# Mutating an antibody Fv against an endonuclease

The starting design is an antibody Fv that sits across a helix and the neighbouring strands of an endonuclease. Structures and binding outcomes here all come from computation, with nothing measured.

Target sequence: MSETPWWLYLLDCDGRLYTGISTDPQRRYQEHLSGGPKGARFTRAATQVSLLWSAEIGDRSLALRAEHRLRKLPRTRKLAVIEASLDGPAIKTLLSL

Starting design: VH: EVQLVESGGGLVQPGGSLRLSCAASGLTDQQPYMRWVRQAPGKGLEWVSLIKDNGNKNYADSVKGRFIISRHNSKNILYLQMNSLRAEDTAVYFCARRIVEEKKYVWGQGTAVTVSA VL: DIQLTQSPSFLSASVGDRVTITCRASQGDIWTVAWYQQKPGRAPKLLIYAAGFLQSGVPSRFSGSGSGTVFTLTISSLQPEDFATYYCQQRYFGSMTFGQGTKLEIK

Numbering runs sequentially along each chain, not by an antibody scheme. Heavy-chain Gln30 and Pro32 rest on target strand residues Leu51 and Leu52. On the helix, target Glu83 meets heavy-chain Tyr33, Arg35 and Tyr105 and light-chain Arg91, while light-chain Trp31 and Phe53 lie on helical surface nearby. Each variant is compared with the template, meaning the best design so far.

## The Asp87 loop and the strand face

Mutating light-chain Tyr49 to Phe is predicted to be severely damaging. This framework tyrosine hydrogen-bonds to target Asp87 and lies against Asp87 and Ala90. Phe lacks only the hydroxyl, which suggests that the hydrogen bond matters, but the variant yields no reliable pose to inspect.

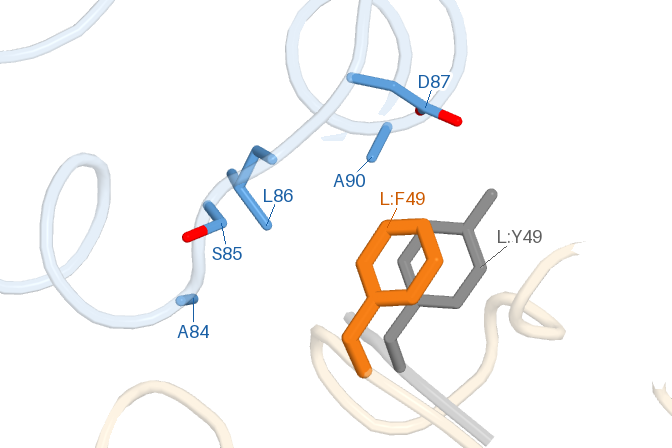
Light-chain Tyr49 to Phe near target Leu86, Asp87 and Ala90, with the old side chain gray, the new one orange and target residues blue. In every panel, a dashed line is a polar contact in that particular model; a bond that most other predictions lack is treated as absent in the text.

With heavy-chain Asp53 to His, predicted affinity increases. The CDR-H2 aspartate only grazes target Ser50, whereas histidine hydrogen-bonds to target Asp12 and settles against Ser50 and Leu52. Replacing a negative charge near Asp12 with a ring that can donate a hydrogen bond plausibly explains the gain. Heavy-chain Val100 also picks up target Leu52 and Trp53. This variant becomes the template.

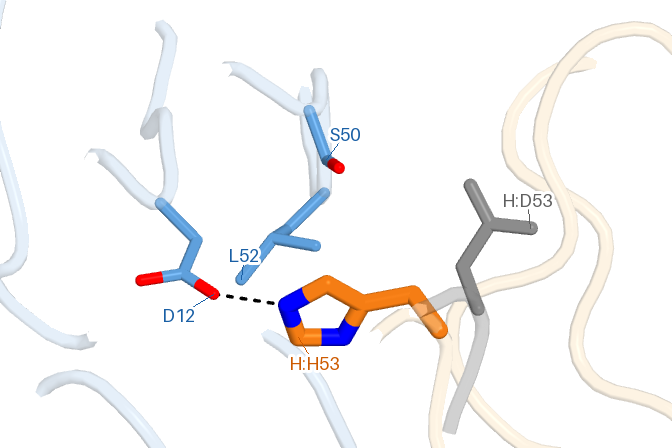
Heavy-chain Asp53 to His beside target Asp12, Ser50 and Leu52.

## Along the helix and the Ser85 loop

Light-chain Thr32 to Leu is predicted to be tolerated, with no real change. In the template, this CDR-L1 threonine hardly reaches target Ala84. Leucine covers both Ala80 and Ala84, but light-chain Trp31 loses target Leu73 and Val81, so the gain and loss may cancel. The template stays.

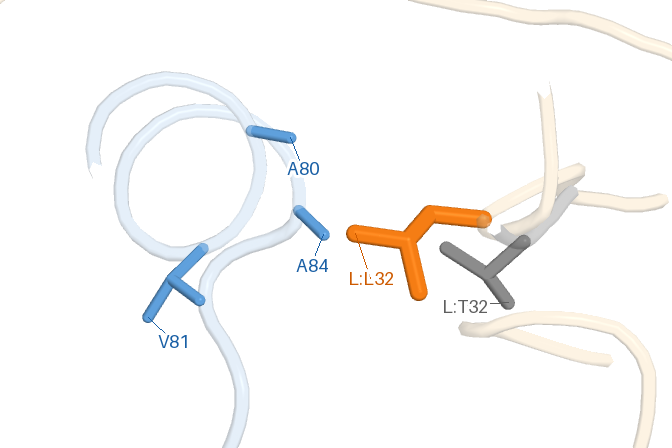
Light-chain Thr32 to Leu with target Ala80, Val81 and Ala84.

Computed binding goes down when heavy-chain Arg98 to Lys is paired with light-chain Thr32 to His. Lysine keeps a hydrogen bond to target Ser85 but only leans on Ile82, whose backbone the arginine bonds to. Histidine rests on target Ala84, and light-chain Asp29 loses its salt bridge to target Arg77. Either mutation could be responsible, and neither is kept.

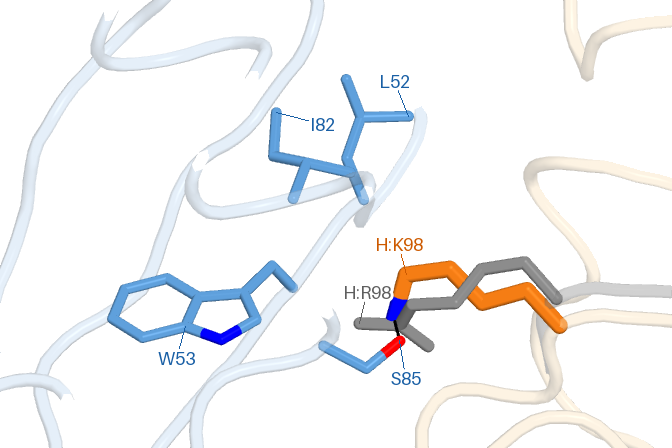
Heavy-chain Arg98 to Lys near target Leu52, Ile82 and Ser85.

Heavy-chain Lys103 to Asn leaves predicted affinity about level. The CDR-H3 lysine just brushes target Ser85, while asparagine hydrogen-bonds to the backbone of Ser85 and Leu86. Those bonds may be offset on the strands, where heavy-chain Pro32 loses target Leu52 and heavy-chain Val100 loses target Trp53. Lysine stays.

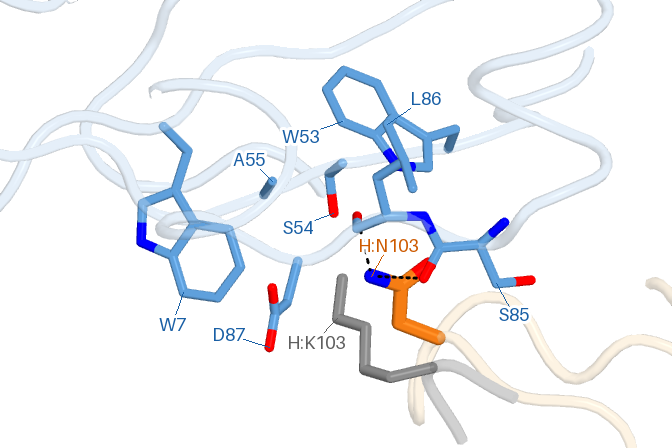
Heavy-chain Lys103 to Asn among target Trp7, Ser54, Ser85 and Leu86.

For light-chain Ser95 to Thr, computed binding is essentially unchanged. Neither side chain makes lasting contact with the target, so the extra methyl group probably has nothing to act on. It is not adopted.

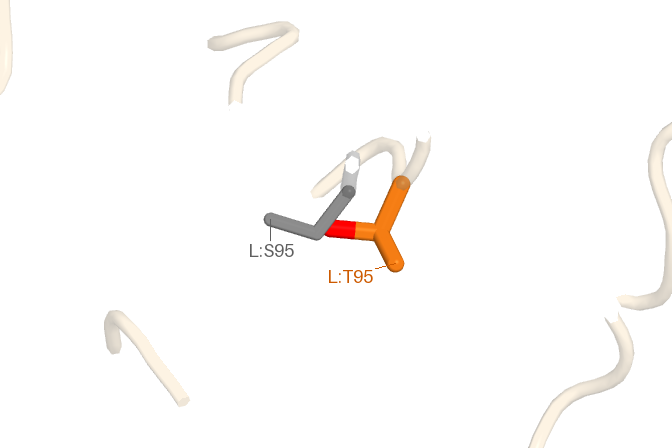
Light-chain Ser95 to Thr, with no target residue close enough to draw.

Combining light-chain Thr32 to Leu with light-chain Met96 to Trp is predicted to be strongly advantageous. Leucine now spans target Ala80, Glu83 and Ala84. In CDR-L3, methionine has no stable target contact, but tryptophan hydrogen-bonds to Glu83, a natural acceptor for its indole NH. Heavy-chain Tyr105 regains its bond to Glu83, and heavy-chain Lys103 reaches target Trp7.

Since Leu32 alone makes little difference, Trp96 appears necessary for the gain, although it may depend on the leucine. Both enter the template.

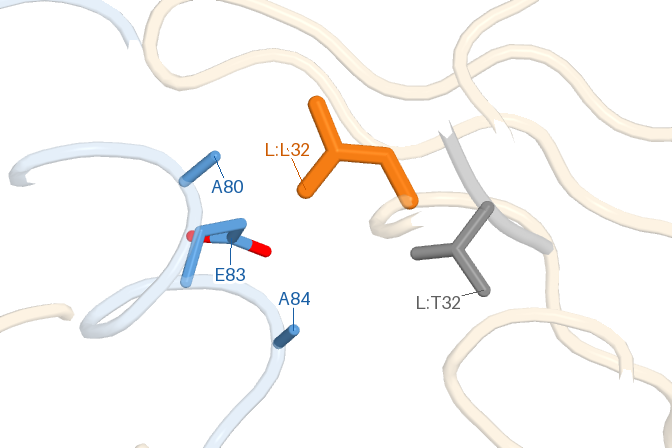
Light-chain Thr32 to Leu by target Ala80, Glu83 and Ala84, with the old binder laid onto the new pose.

Predicted affinity decreases with light-chain Leu32 to Tyr. Tyrosine keeps target Ala84 and reaches Leu86 but gives up Ala80 and Glu83, and light-chain Tyr49 loses its hold on target Leu86. The long, flat ring seems to fit this stretch of helix less well than a branched aliphatic group. Leucine is retained.

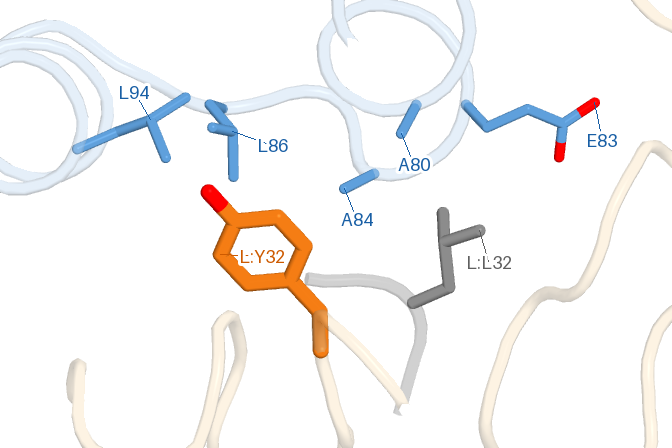
Light-chain Leu32 to Tyr with target Ala80, Glu83, Ala84 and Leu86.

## The flanks of the helix

Heavy-chain Asp29 to Ile together with light-chain Tyr49 to Ser sends computed binding sharply down. Heavy-chain position 29 only skims target Gln26 with either residue. Serine is too short to reproduce the tyrosine's bond to target Asp87 or its packing on Leu86 and Ala90. That makes it the likelier cause, though the pair cannot be separated. Both are discarded.

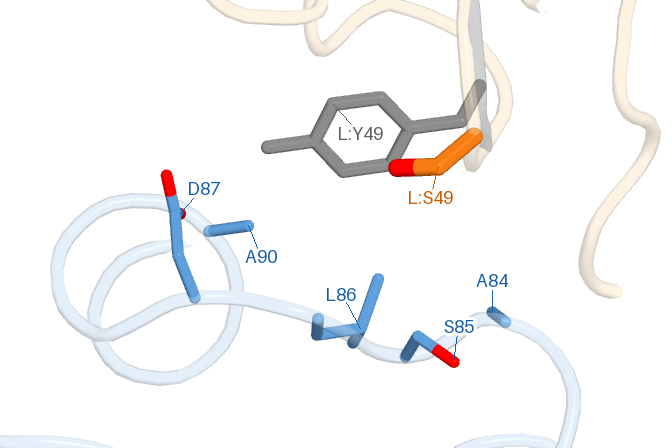
Light-chain Tyr49 to Ser near target Leu86, Asp87 and Ala90.

Changing heavy-chain Pro32 to Arg is predicted to be highly damaging. The CDR-H1 proline sits on target Leu52, whereas arginine finds no steady partner. Its neighbours suffer too, with heavy-chain Gln30 losing target Leu51 and heavy-chain Tyr33 losing target Ile82. Proline probably supplies both a compact nonpolar surface and a loop shape that positions them. The template is unchanged.

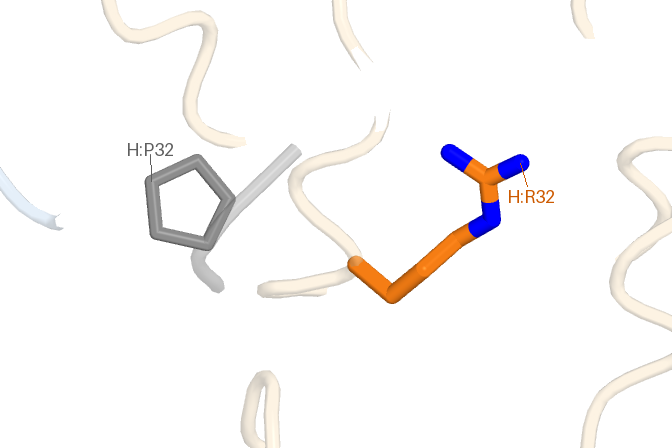
Heavy-chain Pro32 to Arg, with the old binder laid onto the new pose and no target residue near enough to draw.

After heavy-chain Lys104 to Asn, predicted affinity decreases steeply. Both residues make only glancing contact with target Ser85, so their own contacts do not explain it. Elsewhere, heavy-chain Lys103 loses target Trp7 and light-chain Leu32 loses target Glu83, which could reflect an indirect effect on CDR-H3. The lysine is kept.

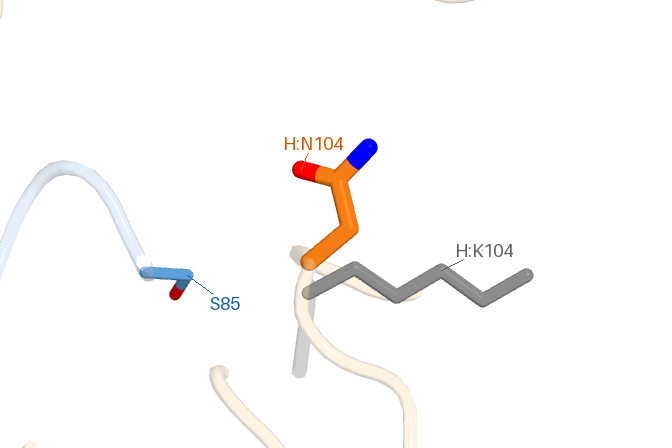
Heavy-chain Lys104 to Asn next to target Ser85.

Light-chain Tyr49 to Arg lowers computed binding. Arginine forms a salt bridge with target Asp87 but does not pack on Leu86 and Ala90 as tyrosine does. Taken with the Phe and Ser variants, this suggests that the site wants a ring and a hydrogen-bond donor together. Tyrosine remains.

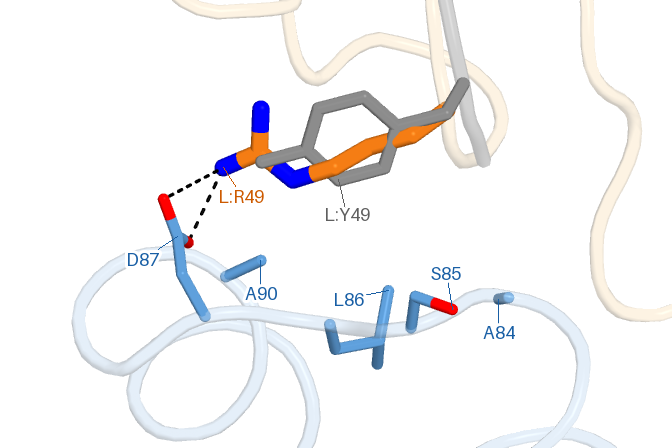
Light-chain Tyr49 to Arg facing target Leu86, Asp87 and Ala90.

## CDR-H3 between strands and helix

With heavy-chain Lys103 to Glu, computed binding goes down heavily. In this template the lysine lies against target Trp7, while glutamate merely brushes target Ser54 and Ser85. Neutral asparagine is tolerated on an earlier template, so the trouble may be the added negative charge, in a region that includes target Glu83 and Asp87. The mutation is dropped.

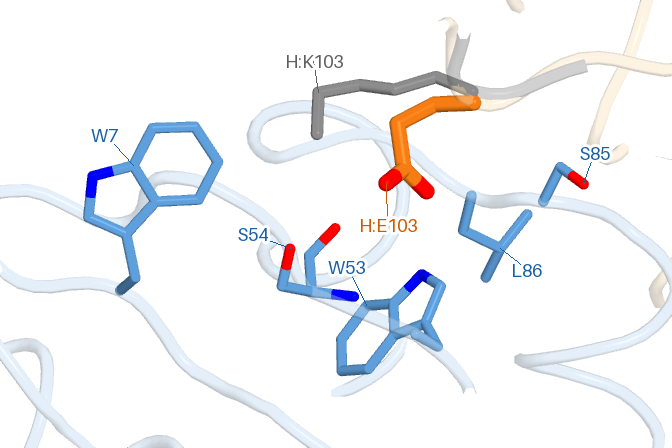
Heavy-chain Lys103 to Glu near target Trp7, Ser54 and Ser85.

Heavy-chain Arg98 to Leu is predicted to be advantageous. Arginine hydrogen-bonds to target Ser85 and to the backbone of Leu52 and Ile82. Leucine gives up these bonds and keeps only the packing on Ile82, which heavy-chain Pro32 now joins. A plausible reading is that nonpolar cover suits Ile82 better than a charged group that is costly to strip of water. Leu98 joins the template.

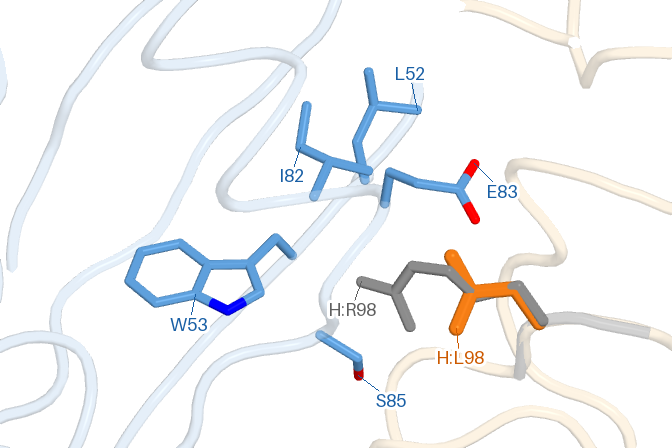
Heavy-chain Arg98 to Leu with target Leu52, Ile82 and Ser85.

Pairing heavy-chain Lys104 to Gly with light-chain Tyr92 to Ser causes a large decrease in predicted affinity. Heavy-chain position 104 remains on the fringe of target Ser85, and light-chain position 92 has no persistent contact before or after. Heavy-chain Pro32 loses target Ile82, but the contacts explain little. The result echoes Lys104 to Asn without isolating either mutation, and neither is carried forward.

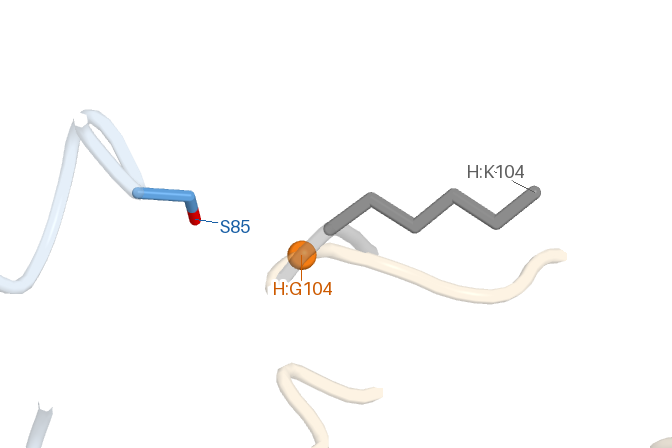
Heavy-chain Lys104 to Gly beside target Ser85.

## The whole interface

The best design carries heavy-chain Asp53 to His and Arg98 to Leu, plus light-chain Thr32 to Leu and Met96 to Trp. Its interface is modelled with confidence, and its predicted binding is far better than that of the starting design.

Final design: VH: EVQLVESGGGLVQPGGSLRLSCAASGLTDQQPYMRWVRQAPGKGLEWVSLIKHNGNKNYADSVKGRFIISRHNSKNILYLQMNSLRAEDTAVYFCARLIVEEKKYVWGQGTAVTVSA VL: DIQLTQSPSFLSASVGDRVTITCRASQGDIWLVAWYQQKPGRAPKLLIYAAGFLQSGVPSRFSGSGSGTVFTLTISSLQPEDFATYYCQQRYFGSWTFGQGTKLEIK

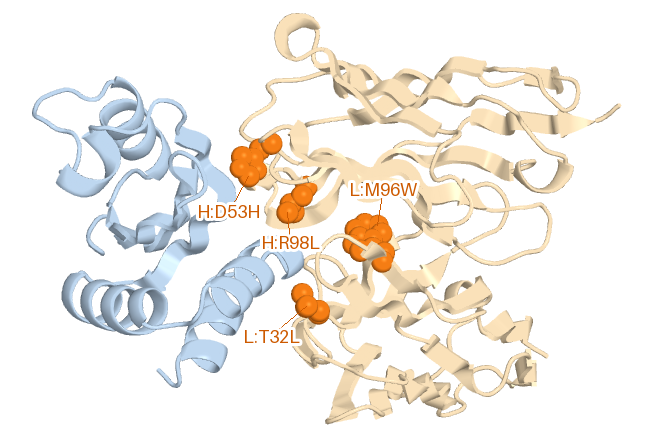
The whole final complex, with the target pale blue, the binder pale orange and side chains that differ from the start as orange spheres.

The predictions favor a binder that surrounds target Glu83 with polar partners: heavy-chain Arg35 for a salt bridge, and heavy-chain Tyr105 and light-chain Trp96 for hydrogen bonds. Next to these they favor compact nonpolar side chains, with heavy-chain Pro32 and Leu98 on target Ile82, and light-chain Leu32, in company with Trp96, on target Ala80 and Ala84.

At the edges, they favor heavy-chain His53 as a partner for target Asp12, and light-chain Tyr49 to bond to target Asp87 while covering Leu86. Lysine is the favored choice at heavy-chain 104 despite its scant contact, and it is worth keeping at heavy-chain 103, by target Trp7.

They argue against an acid at heavy-chain 53 or 103, arginine at heavy-chain 32, tyrosine at light-chain 32, and any loss of the ring or hydroxyl at light-chain 49.